# Substitutions in a minibinder against shikimate kinase

The target is shikimate kinase from Eubacteriales.

Target sequence: MKLILIGLMGSGKTTIGKELSIKLGYKFIDMDDEIEKSEGMTIVEIFEKYGEKKFRDLETDLLKKIILQDDVIISTGGGIIKEKINRELLKEQENVIFLDGNITTLINHLSFECEKRPLLKNTDDLYKKIEELLKERYEKYKESSRIKIDINNKNINEVVSQILVYTR

Starting binder sequence: MFDFRRVKDPRLRRAVRSLWRFYRRMRRRGDASSPSSSVKRALLEQLAEAVRRGNERAAVRLARAFYDA

The two are predicted to dock like this:
């Protein structure tokens, strides 16, 4: 079985993915990390040297390879759904999980380390911009996934437990 | 002032340096009309503030969020 996590920044793809990996005994793969490793440069360096189109091609090429693996948890980049080919590849998969949070939840996850100490200041402008991005992307996340998990007002364990119920 | 030496992880240091170079280019261009570009710019502004404060944990989180935009 393979689980593919999609969602915007602050949705907890990496944190939830690592916990799922522990509970299932599956390998954890972060796609952005894999692209950086294989290219020997950061994603921003790829954008600077070759443009965003090159990064999107690398992302699609990696997606085609990793969907052939089993017993893996895959954390995707938030922009994975931008390219139509990627959305079509994801629709074919049984366990694509959309981690669906409202803007308040996403900002809170970005803003708080260990739920008590704020990491960010003056987030009103960021809130508005993330809201516009989510509005642009929401239907693409929804149509690319078979399982949608509401992450609002849930801790990591609650989200992980709900995912395990749907994927049994 | 952006001090890359405050970032201990070498891989993360490279990422933060690259994000800072990208931020300087965006500022000169004044270009951020798409929602994706707007979010990237806002995250880089937060990153610059986190680095000025010496908050490496915030810098890590913001760099990761940049890739999601």
């Amino acid at each position: 079985m393979k689980l593919i996590l999609i969602g915007l920044m602050g949705s907890g793809k990496t944190t939830i993915g690592k916990e799922l990996s522990i509970k299932l005994g599956y390998k954890f793969i972060d796609m952005d990390d894999e692209i950086e490793k294989s290219e020997g440069m950061t994603i921003v360096e790829i954008f600077e040297k070759y443009g965003e189109k090159k990064f999107r091609d690398l992302e699609t090429d990696l997606l085609k390879k990793i969907i052939l693996q089993d017993d893996v948890i895959i954390s995707t980049g938030g922009g994975i759904i931008k390219e139509k080919i990627n959305r079509e590849l994801l629709k074919e998969q049984e366990n694509v999980i959309f981690l669906d949070g409202n803007i308040t939840t996403l900002i809170n996850h970005l803003s708080f380390e260990c739920e008590k100490r704020p990491l960010l200041k003056n987030t009103d402008d960021l809130y508005k911009k993330i809201e516009e991005l989510l509005k642009e992307r929401y239907e693409k996340y929804k149509e690319s996934s078979r399982i949608k998990i509401d992450i609002n007002n849930k801790n990591i364990n609650e989200v992980v437990s709900q995912i395990l119920v749907y994927t049994r | 002032m952006f001090d890359f030496r405050r970032v201990k992880d070498p891989r993360l240091r490279r990422a933060v340096r690259s994000l800072w170079r990208f931020y300087r280019r965006m500022r000169r261009r004044g270009d951020a009309s798409s929602p994706s570009s707007s979010v990237k710019r806002a995250l880089l502004e937060q990153l610059a503030e986190a680095v000025r404060r010496g908050n490496e944990r915030a810098a890590v989180r913001l760099a990761r969020a940049f890739y999601d935009a």

Nothing here was measured: all structures and effects on binding are a model's predictions.

## Arg11Lys/Arg14Ser

In binder helix 1, Arg11 has no steady target contact, while Arg14 forms a salt bridge with target Glu45 and a hydrogen bond to the target's Gly40 backbone. What happens with lysine and serine in their places?

Predicted affinity is about unchanged, so the starting design remains the baseline, the design on which the next variant is built. Ser14 hydrogen-bonds to target Glu45, which may offset the lost salt bridge.

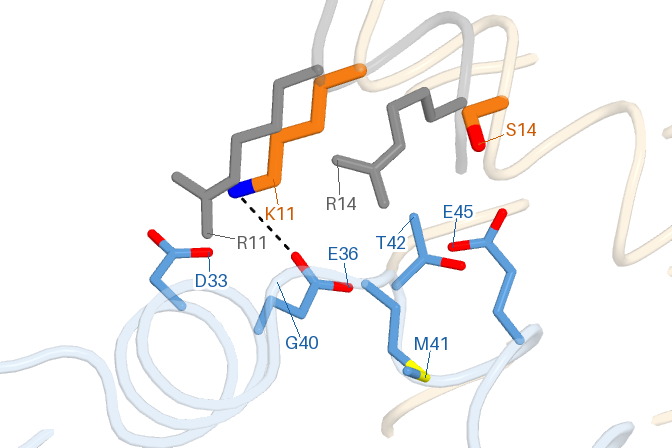
Arg14Ser and Arg11Lys, with old side chains in gray, new ones in orange, and target residues including Glu36, Gly40 and Glu45 in blue. In every panel, a dashed line is a polar contact in that particular model; the description keeps to bonds found in a majority of the models.

## Leu62Ser/Tyr67Phe

In binder helix 3, Leu62 rests against target Leu120, and Tyr67 touches target Ile43 and hydrogen-bonds to target Glu36. How do serine and phenylalanine compare?

The variant is predicted to weaken binding greatly and cannot be placed reliably on the target. Losing either the leucine's nonpolar bulk or the tyrosine's hydroxyl could be responsible.

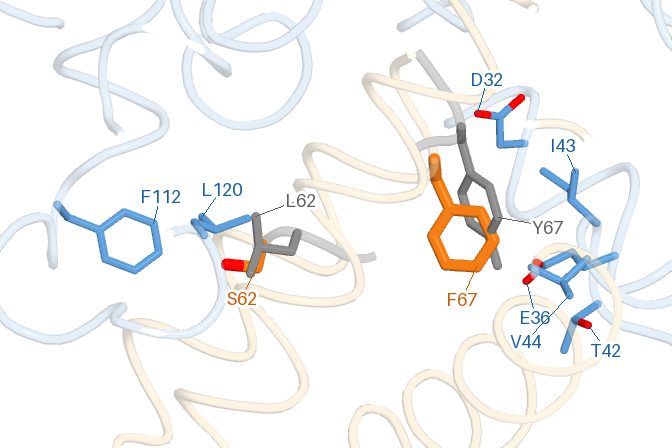
Tyr67Phe and Leu62Ser with target Glu36, Ile43 and Leu120.

## Ser18Ala/Arg61Leu

Binder Ser18, in helix 1, touches target Val44 and hydrogen-bonds to target Glu45. Arg61, in helix 3, meets the target's His109 backbone, Leu110 and Leu119, and pairs with its Glu113. What does making both nonpolar do?

The variant is about level by the score, and the baseline stands. Ala18 still touches target Val44, and Leu61 lies against target Glu113. The lost polar bonds apparently add little, perhaps because water competes for them.

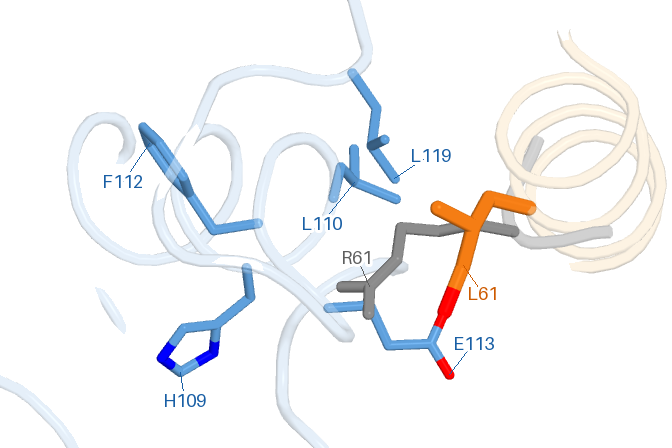
Arg61Leu with target His109, Leu110, Glu113 and Leu119.

## Lys40Val/Asp68Gly

Binder Lys40, in helix 2, leans on target Phe47. Asp68, in helix 3, pairs with target Lys13 and hydrogen-bonds with target Met9, Gly78 and Arg137, but sits near the target's like-charged Asp32. How do valine and glycine fare?

Predicted affinity decreases, and the binding geometry is uncertain. Glycine removes the side chain and may loosen the helix end, though valine could also contribute.

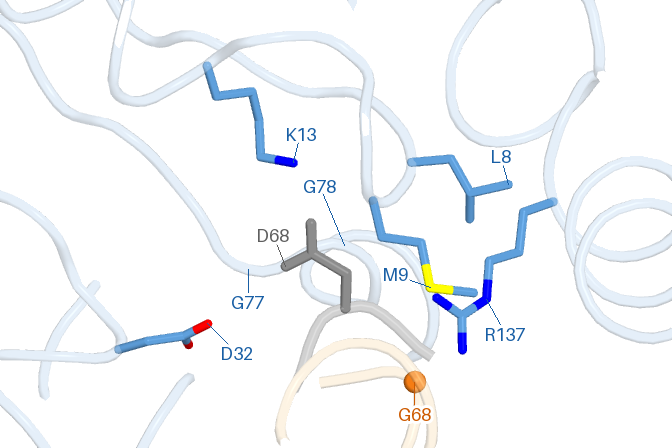
Asp68Gly with target Met9, Lys13, Asp32 and Gly78.

## Arg21Lys/Leu62Phe

Binder Arg21, in helix 1, forms a salt bridge with target Glu48, and Leu62 touches target Leu120. Do a shorter cation and an aromatic ring change anything?

Predicted binding stays much the same, and neither is kept. Phe62 reaches target Cys114 as well as Leu120, while Lys21 has no lasting partner. A gain and a loss may cancel, or both may be minor.

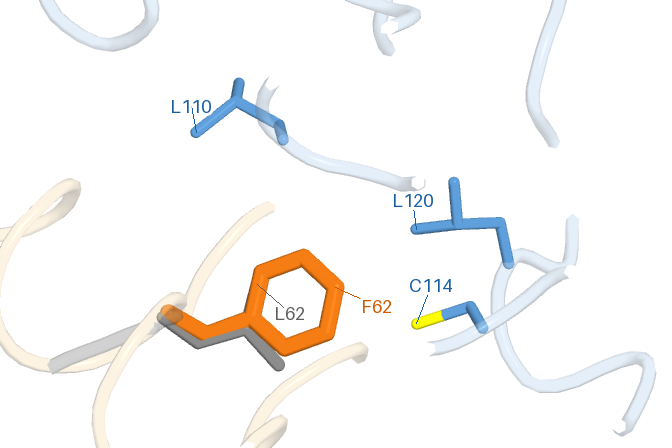
Leu62Phe with target Leu110, Cys114 and Leu120.

## Pro35Phe/Ser38Tyr/Ala69Glu

Pro35, in a binder loop, sits against target Glu132, Leu133 and Glu136. Ser38, in helix 2, touches target Lys129, and the backbone of terminal Ala69 hydrogen-bonds to target Arg137. What follows from enlarging all three?

The combination is predicted to impair binding severely. No dependable arrangement emerges to explain why, although crowding at the binder's terminus is one possibility.

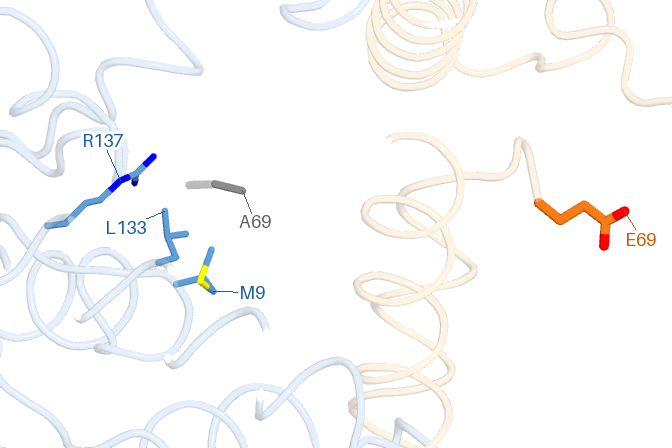
Ala69Glu, laid onto the earlier design's pose, with target Met9, Leu133 and Arg137.

## Ala15Glu/Pro35Glu

Binder Ala15, in helix 1, contacts target Thr42, while Pro35 faces the target helix bearing Glu132 and Glu136. How does glutamate do at both sites?

This variant is inferior by the score, and its placement is unclear. Repulsion from the target's glutamates is plausible, as is a loss of the rigidity that proline gives a loop.

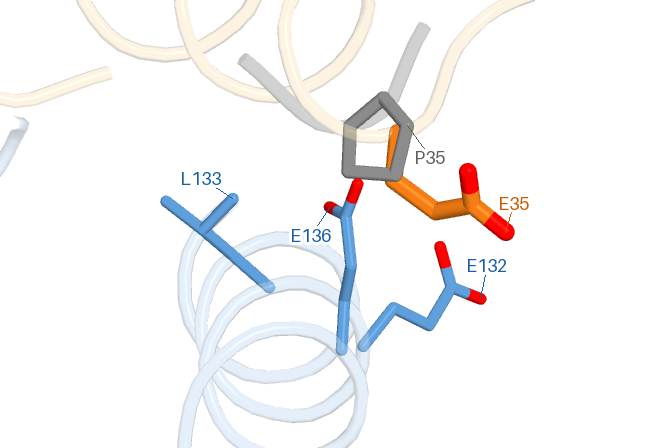
Pro35Glu with target Glu132, Leu133 and Glu136.

## Arg53Tyr/Asp68His

Binder Arg53, in helix 2, hydrogen-bonds to the backbone of target Leu119, and Asp68 lies against target Met9 and Gly78. What if both carry rings?

The pair is predicted to weaken binding, with no trustworthy contacts to inspect. Histidine may fit poorly beside the target's glycine-rich loop, but its effect is not isolated.

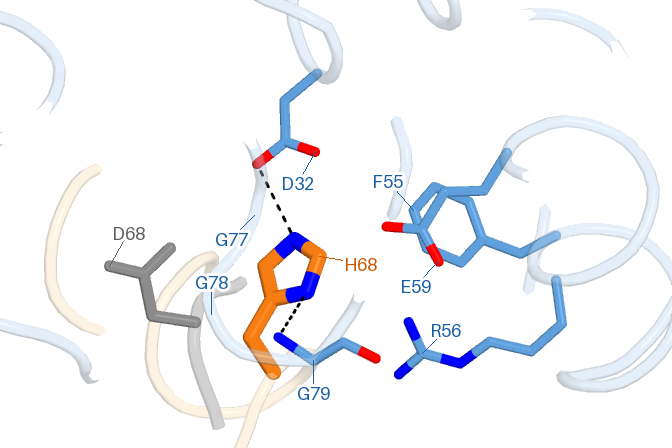
Asp68His with target Asp32, Arg56 and Gly78.

## Ser18Met/Ala69Tyr

Binder Ser18 adjoins target Val44 and Glu45, and Ala69 holds target Arg137 through its backbone. What is the effect of methionine and tyrosine here?

Predicted affinity decreases sharply, and the model settles on no clear complex. A backbone bond needs no large side chain, so tyrosine may only add bulk that gets in the way.

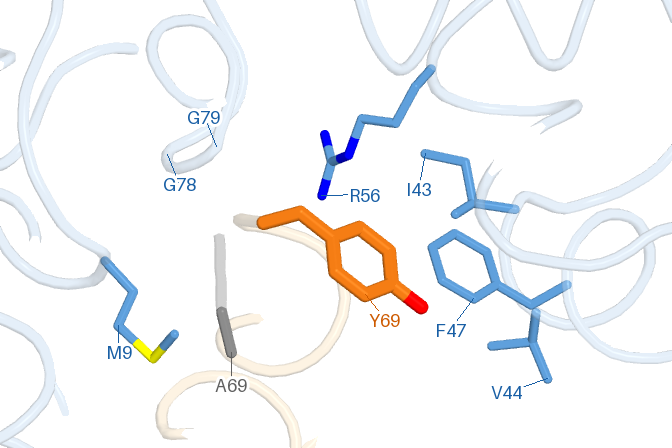
Ala69Tyr with target Met9, Phe47, Arg56 and Gly79.

## Ser36Arg/Asp68Leu/Ala69Lys

Binder Ser36, in helix 2, only grazes target Lys82, Leu133 and Arg137, while the backbones of Asp68 and Ala69 bond to that arginine. How does a more positive set of residues perform?

It is far inferior by the score, and its docking is unresolved. The new cations may repel target Arg137, and leucine cannot make side-chain hydrogen bonds.

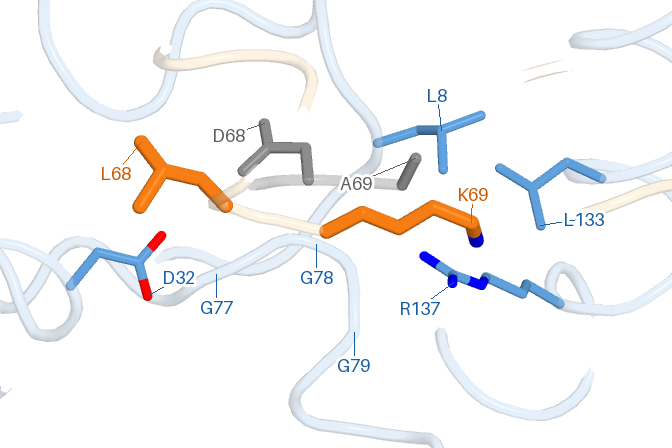
Asp68Leu and Ala69Lys, laid onto the earlier design's pose, with target Asp32, Gly78 and Arg137.

## Arg11Leu/Leu43Phe

Binder Arg11 lacks a steady partner, and Leu43, in helix 2, nestles against target Leu126. What do leucine and phenylalanine bring?

They are predicted to impair binding. Without a reliable structure the cause stays open: the ring may be too bulky, or leucine may suit position 11 poorly.

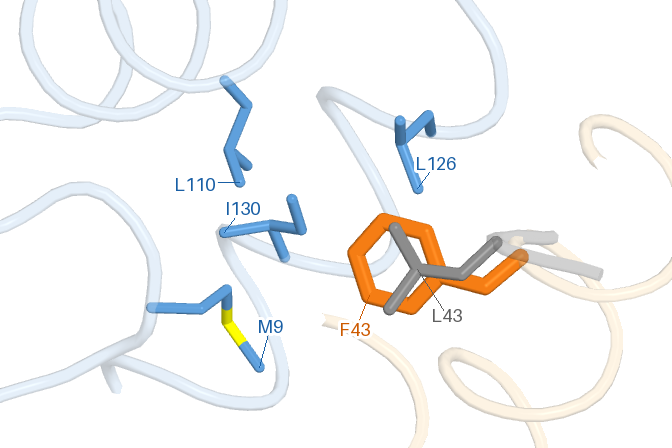
Leu43Phe with target Leu110, Leu126 and Ile130.

## Pro35Lys/Arg64Tyr

Binder Pro35 touches target Glu132, Leu133 and Glu136, while Arg64, in helix 3, forms salt bridges with target Asp30 and Asp33. What if the first site gains a positive charge and the second loses one?

Predicted affinity decreases, leaving the binder's position in doubt. Any attraction from lysine seems insufficient to make up for losing the proline and the arginine's salt bridges.

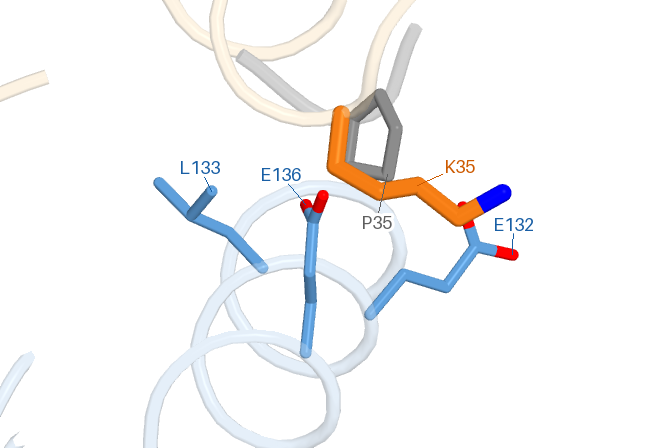
Pro35Lys with target Glu132, Leu133 and Glu136.

## Leu19Asn/Arg25Leu/Ala69Phe

In binder helix 1, Leu19 covers target Val44 and Arg25 brushes target Glu48; at the terminus, Ala69 bonds to target Arg137. How do these three substitutions play out?

They are predicted to weaken binding markedly, and no convincing complex results. Asparagine is a poor chemical match for valine, and a larger residue at 69 again accompanies a steep decline, suggesting limited room there.

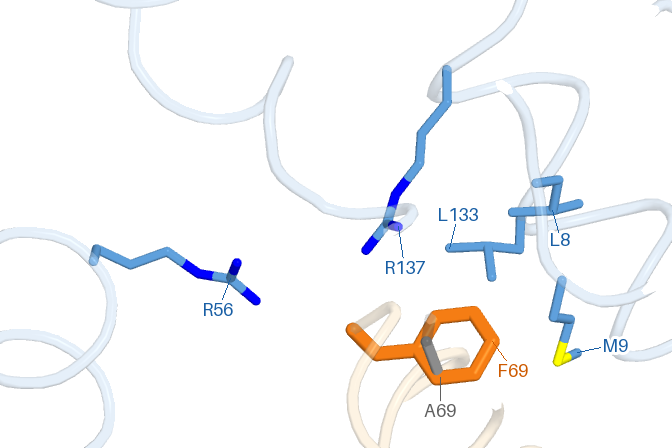
Ala69Phe with target Met9, Leu133 and Arg137.

## Pro35Val/Ala42Ser/Asp68Asn

Binder Pro35 contacts target Leu133, Ala42 in helix 2 meets target Leu126, and Asp68 pairs with target Lys13. What comes of replacements of similar size?

The variant is inferior by the score, with an ill-defined interface. A looser loop, a hydroxyl beside leucine or asparagine's fit could each matter.

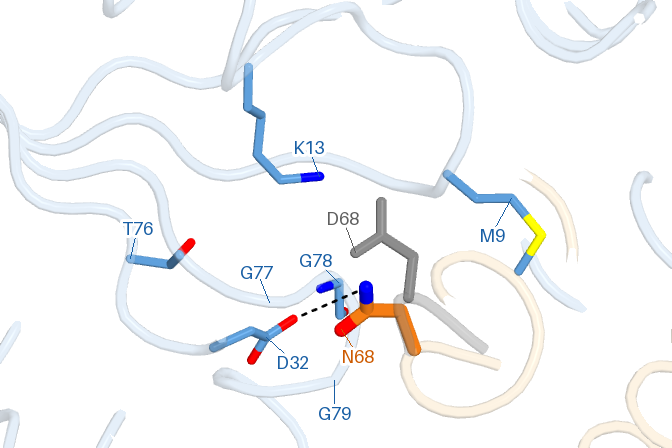
Asp68Asn with target Met9, Lys13, Asp32 and Gly78.

## Phe22Tyr/Ser38Gln/Lys40Arg

Binder Phe22, in helix 1, bonds through its backbone to target Glu48. Ser38 touches target Lys129, and Lys40 touches target Phe47. What does extending each side chain do?

The set is predicted to improve binding and becomes the baseline. Tyr22 lies against target Phe47 and Glu48, Gln38 stays on target Lys129, and Arg40 forms a salt bridge with target Glu52, despite the target's nearby Arg56 and Lys82. Binder Arg25 also bonds to the backbone of target Glu48. Together these gains seem to outweigh contacts lost by binder Arg61, Phe66 and Tyr67.

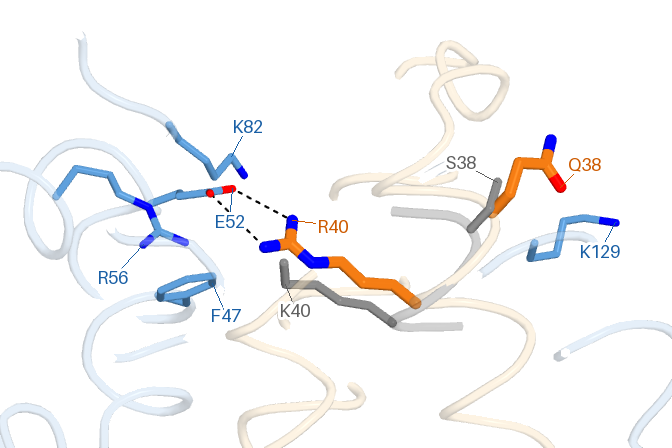
Lys40Arg and Ser38Gln with target Phe47, Glu52, Arg56, Lys82 and Lys129.

## Pro35Val/Gln46Glu

Binder Pro35 still faces target Glu132, Leu133 and Glu136. Gln46, in helix 2, touches target Leu120 and bonds to the backbone of target Lys121. How do valine and glutamate compare?

Predicted affinity decreases, so the baseline holds. Both new residues keep those contacts, and Glu46 also bonds to the backbone of target Asn122, so the contacts do not explain the decline. Proline's rigidity may matter.

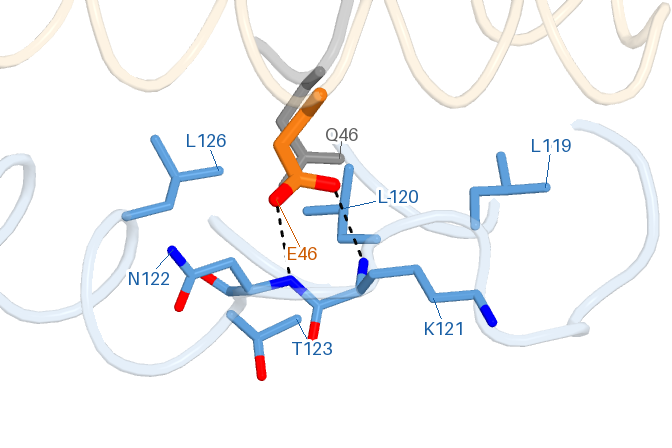
Gln46Glu with target Leu120, Lys121 and Asn122.

## Ala15Ser/Asp68Gln

Binder Ala15 now only skims target Val44. Asp68 contacts target Met9, Gly78 and Arg137, still close to target Asp32. What happens with neutral polar residues at both sites?

The variant is superior by the score, and both substitutions carry forward. Ser15 lightly touches target Thr42 and Val44. Gln68 retains target Met9 and Arg137 and makes a backbone-to-backbone hydrogen bond with target Gly79. Relief of repulsion from Asp32 may help, but earlier variants also removed this charge and lost ground, so glutamine's length and polarity, or the accompanying substitutions, probably matter too.

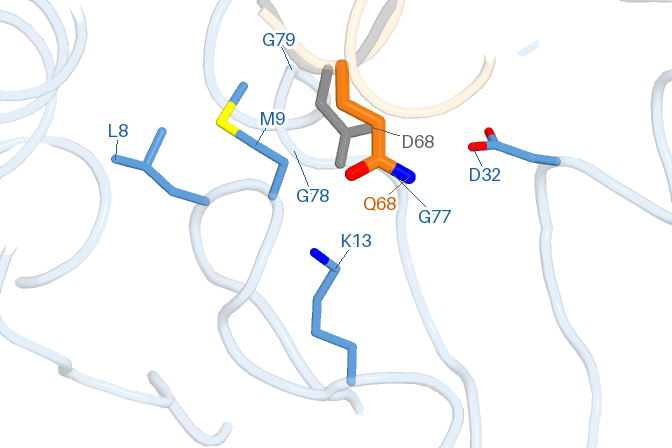
Asp68Gln with target Met9, Asp32, Gly78 and Gly79.

## Ala58Phe/Phe66Trp

In binder helix 3, Ala58 touches target Leu119, while Phe66 has no steady contact in this baseline. What do larger, aromatic side chains do here?

They are predicted to strengthen binding greatly, and both are kept. Phe58 spans target Leu119 and Leu120, although binder Leu62 loses the latter, and Trp66 reaches target Val44 and Phe47. Binder Arg11, Ser15 and Gln68 gain polar contacts with target Glu36, Thr42 and Asp32, respectively. Burial of more nonpolar surface is the likely reason, though neither ring is tested alone.

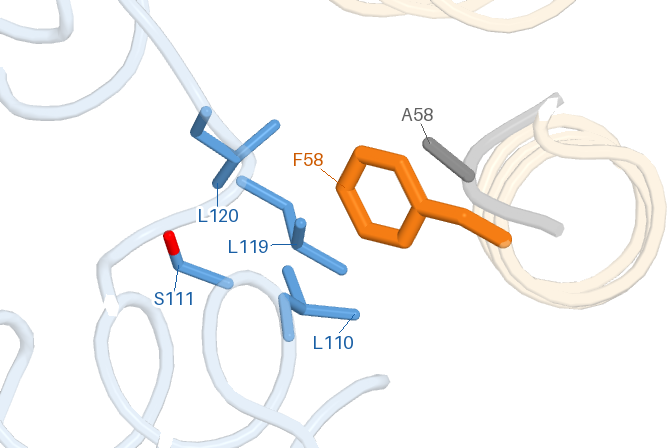
Ala58Phe with target Leu110, Leu119 and Leu120.

## Ala15Ser/Phe22Tyr/Ser38Gln/Lys40Arg/Ala58Phe/Phe66Trp/Asp68Gln

The best design carries these seven substitutions. It is far superior to the start by the score, and its interface is modelled with confidence.

Final binder sequence: MFDFRRVKDPRLRRSVRSLWRYYRRMRRRGDASSPSSQVRRALLEQLAEAVRRGNERFAVRLARAWYQA

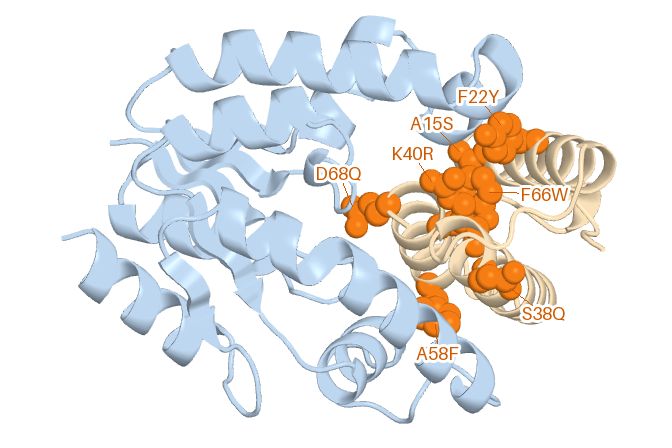
The whole final complex, with the target pale blue, the binder pale orange and side chains that differ from the start as orange spheres.

## What this target wants from a binder

The predictions favor aromatic side chains on the target's nonpolar patches: binder Phe58 on target Leu119 and Leu120, and binder Trp66 and Tyr22 around target Phe47. Smaller nonpolar residues complete the packing, with binder Leu19 on target Val44, and binder Val39, Ala42 and Leu43 along the target helix bearing Leu126 and Ile130.

Near the target's acidic residues, they favor arginines and neutral hydrogen-bond donors: binder Arg40 for target Glu52, Arg64 for target Asp30 and Asp33, and Gln68 for target Asp32. Binder positions 14, 21 and 61 appear more forgiving.

The predictions disfavor variants that enlarge binder Ala69, replace Pro35, make Leu19 or Leu62 polar, or put glycine, histidine, leucine or asparagine at 68. Because every variant combines substitutions, each of these single-position preferences remains an inference.